Side-chain recognition between a helical minibinder and the HicA toxin

HicA is the toxin of a bacterial toxin-antitoxin system, and it served here as the target for a minibinder of 92 residues.

Target sequence: MPMKVREILKLLKQDGWYEVEQEGSHRQFKHPVKKGKVTVPVHSKNDDLTPRTEKSILKQAGLI

Starting binder sequence: SRRRRLARIAQRIAERLLRRAEREARRRGLAFDVSGEHQARVVEQIIERARAEMERMGLSEEDIYETLSLIVRIAVTHLERVKEAAERAAAQ

The two are predicted to dock like this:
């Protein structure tokens, strides 16, 4: 089953990611020690992520 | 255990640095209910100060890595709660 947007936001927060910018529906996150940024499209926190978007976010965050 | 020790360190540092950030904001007439850019700047300042403190404590790079991640989680959770409380008060 696909993750909801709010669930992946919770995973990012638990791993130590914090929001640094919001551009339209896209929120960008940084980590205190991991390099790079993670971008999450947030139109509604109840939306399901597509499997491709979910995998991309988790990979950007180093969680897979 | 090591994880419990690092969690206690993270909690103590995060609480102290959050209180400091709140005091500094009050002196400057800023509040934590300002834009998300203000919250990001507060978090980044906490990261810099916490890293420096843990280096002075002699924590290993692995311990600093884990503890910083915990500190950010604590700080973000706190700042979100403060923002929500301020929004409730303003809606009265």
């Amino acid at each position: 089953m696909p993750m909801k947007v709010r669930e992946i936001l919770k995973l990012l927060k638990q791993d130590g990611w914090y929001e640094v910018e919001q551009e339209g529906s896209h929120r960008q996150f940084k980590h205190p020690v991991k390099k790079g940024k993670v971008t999450v499209p947030v139109h509604s926190k109840n939306d399901d992520l597509t499997p491709r978007t979910e995998k991309s976010i988790l990979k950007q965050a180093g969680l897979i | 255990s090591r994880r419990r020790r690092l969690a206690r360190i993270a909690q103590r540092i995060a609480e102290r640095l959050l209180r400091r950030a709140e005091r500094e904001a009050r002196r400057r007439g800023l509040a934590f209910d300002v834009s998300g850019e203000h919250q990001a700047r507060v978090v980044e300042q906490i990261i810099e100060r916490a890293r420096a403190e843990m280096e002075r404590m002699g924590l290993s790079e692995e311990d600093i890595y884990e503890t910083l991640s915990l500190i950010v989680r604590i700080a973000v959770t706190h700042l979100e709660r403060v923002k929500e409380a301020a929004e409730r008060a303003a809606a009265q």

The site on HicA ran from the end of a helix bearing Lys13 and Gln14, through Gly16, into a strand that included Tyr18, Glu19, Val20 and Glu21. It also took in Lys30 on another strand and the loop residues His31, Pro32 and Val33. Every structure and outcome described here came from computational prediction, and none was measured.

The starting binder met this surface with its second and third helices. Its Val43, Ile47, Val72 and Val76 gathered around target Tyr18, while Ile47, Leu68 and Val72 lay against target Pro32. Polar contacts came from binder Glu44, Arg51, Ser69 and Glu80. Each mutant was made from the running best, initially the starting design, and was compared with it.

The mutation A40I, in the binder's second helix, was disfavored by the calculation. Ala40 had rested against target Val20, and the larger isoleucine reached both Val20 and Glu19. However, the salt bridge between binder Glu44 and target Lys30 was lost. The branched side chain may have disturbed its neighbor one helical turn away, at a cost that the extra packing did not repay.

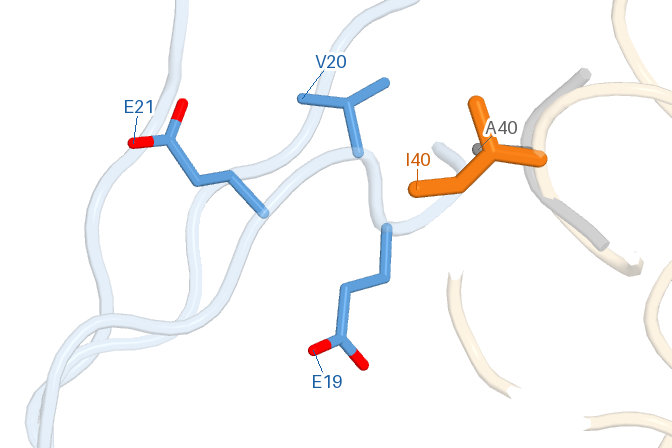
A40I is shown near target Glu19, Val20 and Glu21, with the old side chain in gray, the new one in orange and target residues in blue. These views use one predicted model apiece and draw its polar contacts as dashes; the text goes by what most predictions agree on, which may be fewer bonds.

The calculation also disfavored E44D, in the same helix. Binder Glu44 had hydrogen-bonded to target Tyr18, packed against it and formed the salt bridge with Lys30. Aspartate, shorter by one methylene group, retained only the hydrogen bond. Since the charge was the same, the result suggested that reach mattered at this position.

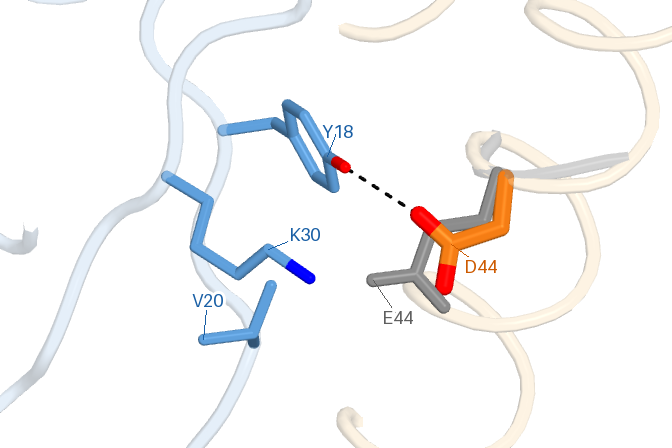
E44D is shown with target Tyr18, Val20 and Lys30.

L68E, in the third helix, was strongly disfavored. Leucine had supplied a nonpolar surface for the ring of target Pro32, and with glutamate in its place the binder could not be positioned reliably on HicA. A likely reason was the cost of stripping water from a carboxylate beside a proline that offered it no polar partner.

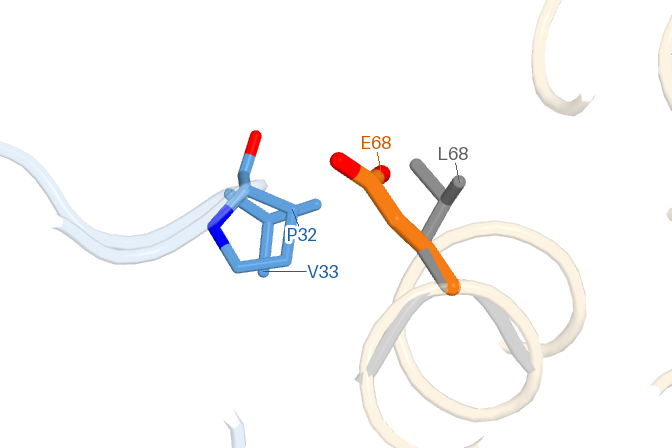
L68E is laid onto the earlier design's pose beside target Pro32 and Val33.

R73Y, also in the third helix, was strongly favored by the calculation. Arg73 had packed against target Gln14 alone, whereas tyrosine lay against both Gln14 and Lys13. An aromatic ring offers a broad face to the methylene groups of such long side chains, and the mutation also removed a positive charge from the vicinity of the lysine. Either effect could have contributed. This mutant became the running best, and Tyr73 was carried forward.

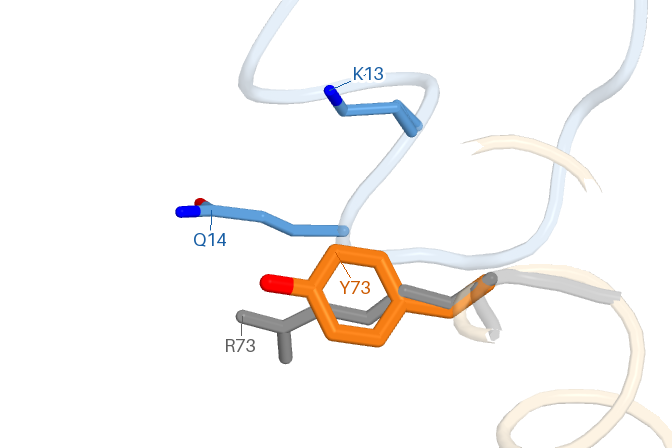
R73Y is shown with target Lys13 and Gln14.

The second-helix mutation R51F was heavily disfavored. Binder Arg51 had donated a hydrogen bond to the backbone of target Pro32, and the mutant gave no dependable model of the complex. A phenylalanine side chain has no donor for a backbone carbonyl, so loss of that bond was a plausible cause, although the shape of the ring may also have fitted poorly.

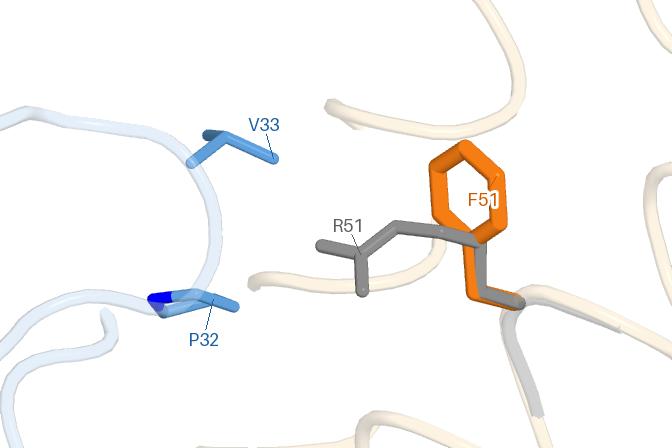
R51F is superimposed on the earlier design's pose near target Pro32 and Val33.

The calculation strongly disfavored E44L. Leucine could supply neither glutamate's hydrogen bond to target Tyr18 nor its salt bridge with Lys30, and the placement of the binder became uncertain. Nonpolar surface alone appeared to be a poor substitute for these polar links.

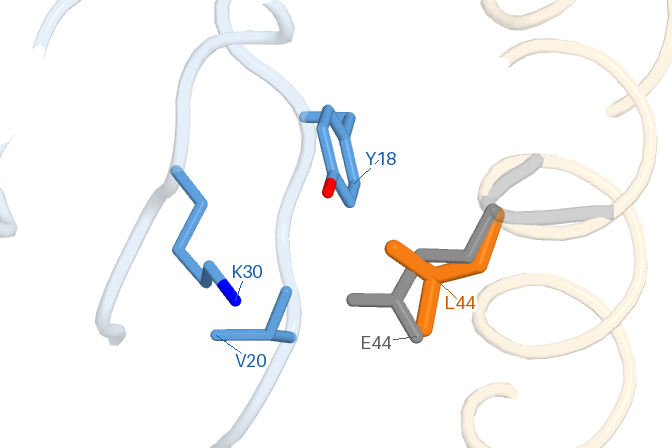
E44L is laid onto the earlier design's pose with target Tyr18, Val20 and Lys30.

E44Y was disfavored too, though less severely. The new tyrosine only grazed target Tyr18, and both the hydrogen bond and the salt bridge were gone. Tyrosine has a hydroxyl group, but it is uncharged and held at the end of a rigid ring, which probably kept it from standing in for the carboxylate.

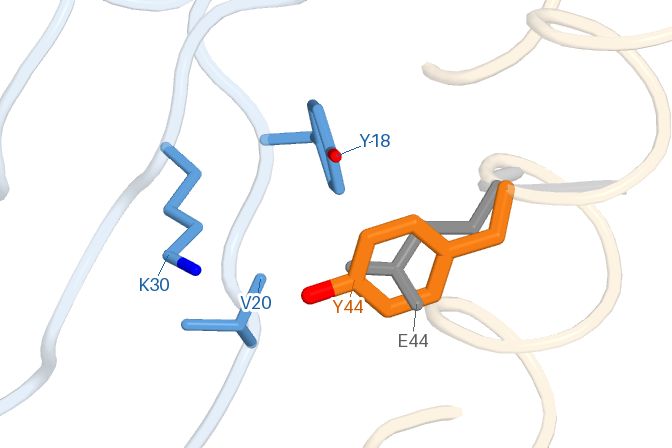
E44Y is shown with target Tyr18, Val20 and Lys30.

I47W, one turn farther along the second helix, was disfavored by a wide margin. Binder Ile47 had touched both Tyr18 and Pro32, spanning the target's strand and loop. No trustworthy arrangement of the two proteins emerged with tryptophan, whose indole was presumably too large for the space that isoleucine had filled.

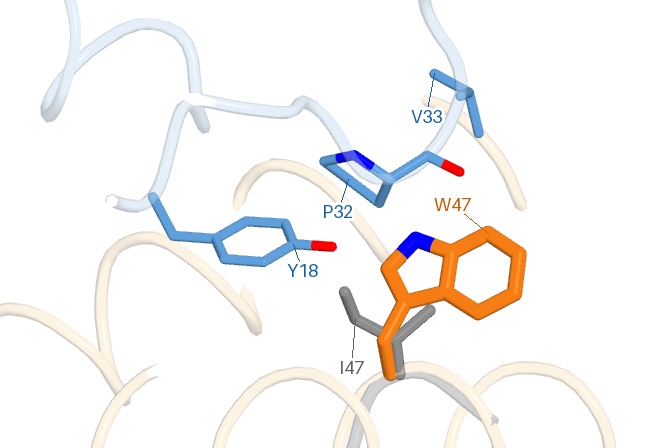
I47W is superimposed on the earlier design's pose beside target Tyr18, Pro32 and Val33.

The charge reversal E80R, in the third helix, was strongly disfavored. Binder Glu80 had formed a salt bridge with target Lys13, and arginine instead brought a positive charge close to that lysine. The exchange of an attraction for a repulsion offered a simple explanation for the size of the penalty.

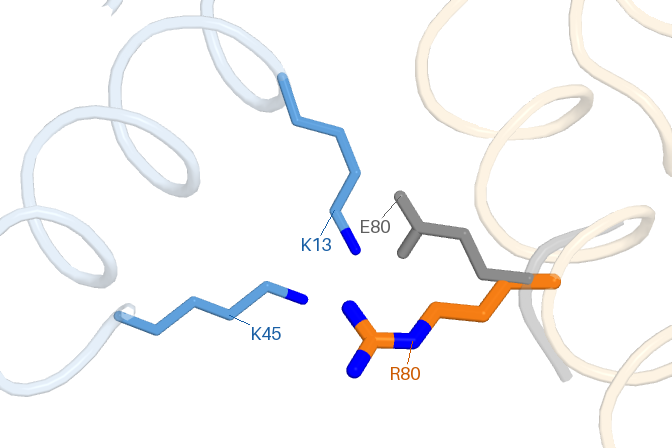
E80R is shown with target Lys13 and Lys45.

The calculation favored G36L, in the second helix. Binder Gly36 had made no consistent contact with HicA, but leucine reached Glu19, Val20 and Glu21 along the target strand. Valine is a natural partner for leucine, and even glutamate presents nonpolar carbon atoms below its charged tip. The gain probably came from this added packing, perhaps helped by leucine's greater tendency to form a helix. The mutant, carrying both Leu36 and Tyr73, became the running best.

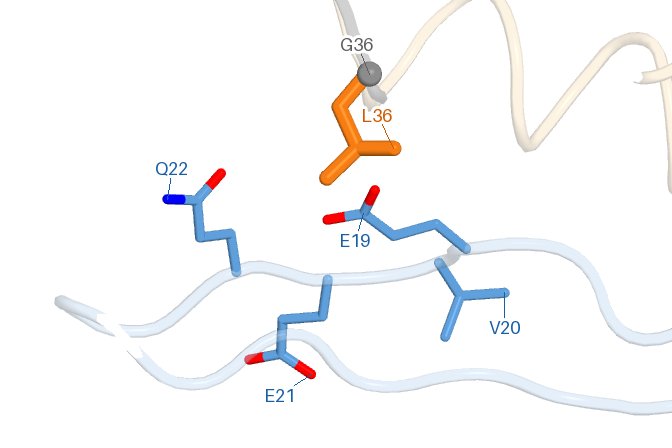
G36L is shown with target Glu19, Val20, Glu21 and Gln22.

Against this new running best, E80W was disfavored. The salt bridge to target Lys13 disappeared, and tryptophan found no lasting contact in return. The penalty was milder than that for arginine, consistent with the idea that losing an attraction costs less than replacing it with a repulsion.

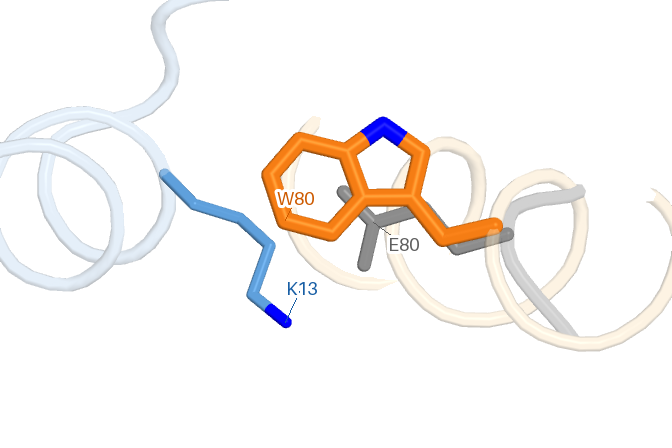
E80W is shown with target Lys13.

V72T, in the third helix, was neither favored nor disfavored. Threonine lay against target Gly16, Tyr18 and Pro32, just as valine had. The two side chains are both branched at the beta carbon and nearly equal in size, so preserving the shape seemed enough to accommodate a hydroxyl group. With no clear gain, Val72 was retained.

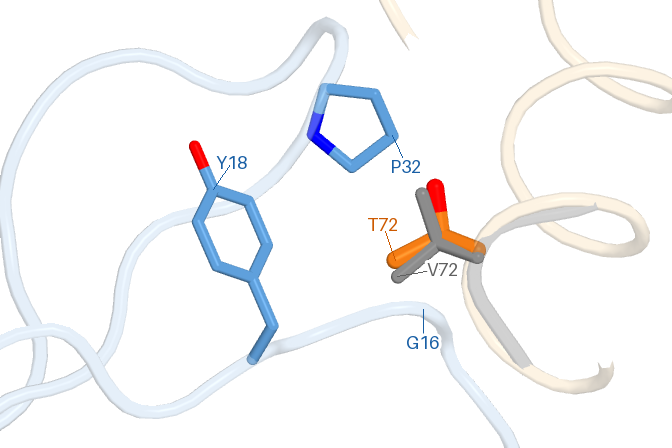
V72T is shown with target Gly16, Tyr18 and Pro32.

The mutant V43E was strongly disfavored by the calculation. Val43, in the binder's second helix, had been one of the nonpolar residues around target Tyr18, and the glutamate version could not be placed with any certainty. A longer, charged side chain was probably hard to accommodate in that cluster.

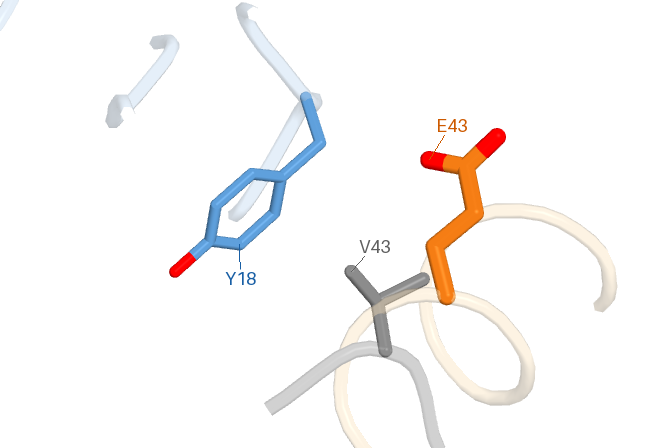
V43E is laid onto the earlier design's pose beside target Tyr18.

At the same position, V43P was disfavored. Proline still packed against target Tyr18, but binder Leu36 lost its contact with target Val20. Proline lacks the backbone amide hydrogen that a regular helix uses, and it may have distorted the second helix enough to shift a residue two turns away.

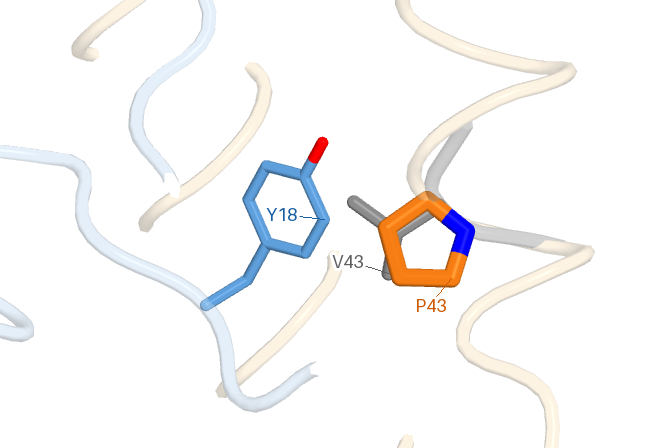
V43P is shown with target Tyr18.

The calculation disfavored E44W. Like tyrosine before it, tryptophan made only glancing contact with target Tyr18 and reproduced neither of glutamate's polar interactions. The larger ring apparently found little to pack against in compensation.

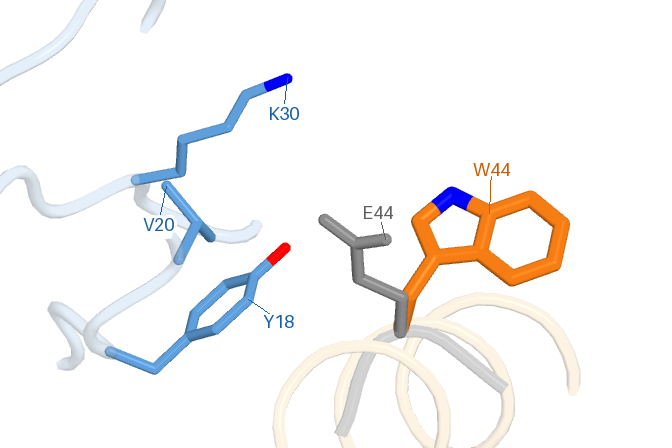
E44W is shown with target Tyr18, Val20 and Lys30.

E44L, now made in the binder that carried Leu36, was again strongly disfavored. Without glutamate's links to target Tyr18 and Lys30, the prediction once more failed to settle on a reliable complex. The added packing along the target strand evidently did not make those links dispensable.

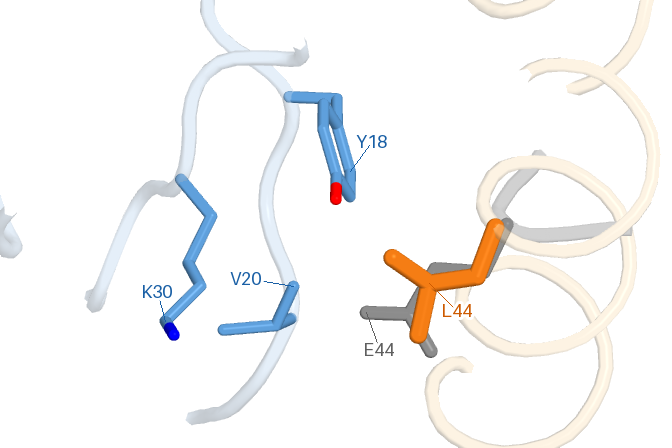
E44L is superimposed on the earlier design's pose near target Tyr18, Val20 and Lys30.

The calculation was indifferent to M54L, in the second helix. Neither methionine nor leucine made a persistent contact with HicA, and an exchange of similar nonpolar residues outside the contact surface would be expected to matter little. Met54 was kept.

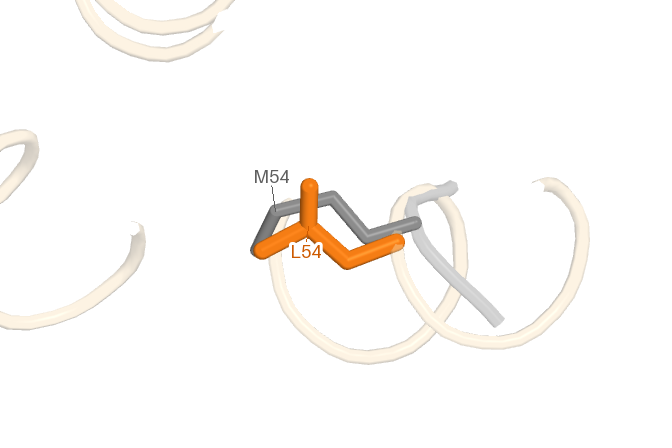
M54L is shown with no target residue close enough to be drawn.

V43T was essentially neutral, and the running best kept its valine. Threonine preserved the packing against target Tyr18. Taken with the glutamate and proline mutants, this suggested that binder position 43 accepted a compact, uncharged residue, even a somewhat polar one, provided that it left the helical backbone undisturbed.

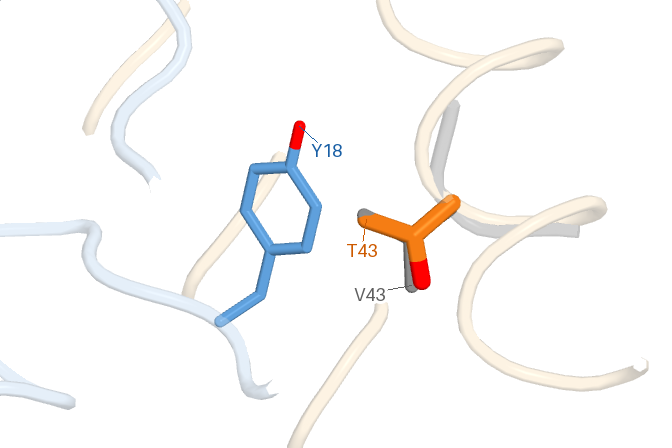
V43T is shown with target Tyr18.

The best design overall carried G36L and R73Y. It was strongly favored over the starting design by the calculation, and its interface was predicted with confidence.

Final binder sequence: SRRRRLARIAQRIAERLLRRAEREARRRGLAFDVSLEHQARVVEQIIERARAEMERMGLSEEDIYETLSLIVYIAVTHLERVKEAAERAAAQ

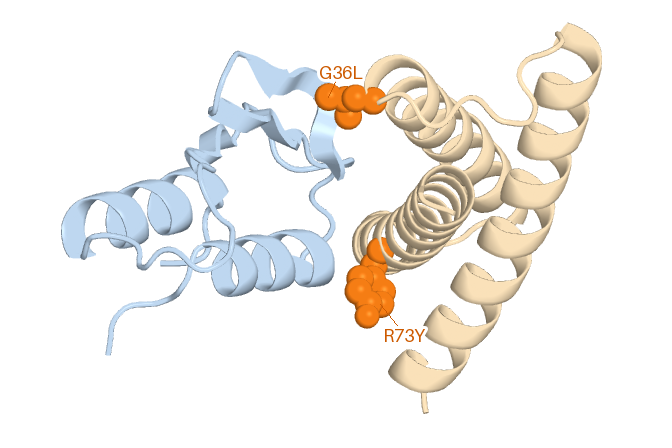
The whole final complex is shown with the target in pale blue, the binder in pale orange and the binder's Leu36 and Tyr73 side chains as orange spheres.

The predictions favored a binder that covered target Tyr18 and Pro32 with nonpolar side chains of moderate size, supplied here by Val43, Ile47, Leu68, Val72 and Val76. Threonine was tolerated at binder positions 43 and 72, while position 76 was not varied. Around this center, they favored leucine at position 36 against the target strand, alanine over isoleucine at 40, and tyrosine over arginine at 73 against target Lys13 and Gln14.

They also favored three specific polar residues on the binder: glutamate at 44, long enough to engage both Tyr18 and Lys30 of the target; arginine at 51, donating a hydrogen bond to the backbone of target Pro32; and glutamate at 80, pairing with target Lys13. The changes to avoid, by the same predictions, were a negative charge at binder position 43 or 68, a bulky ring at 47, proline at 43, a positive charge at 80, and any shortening of Glu44 or exchange of these polar links for hydrophobic bulk.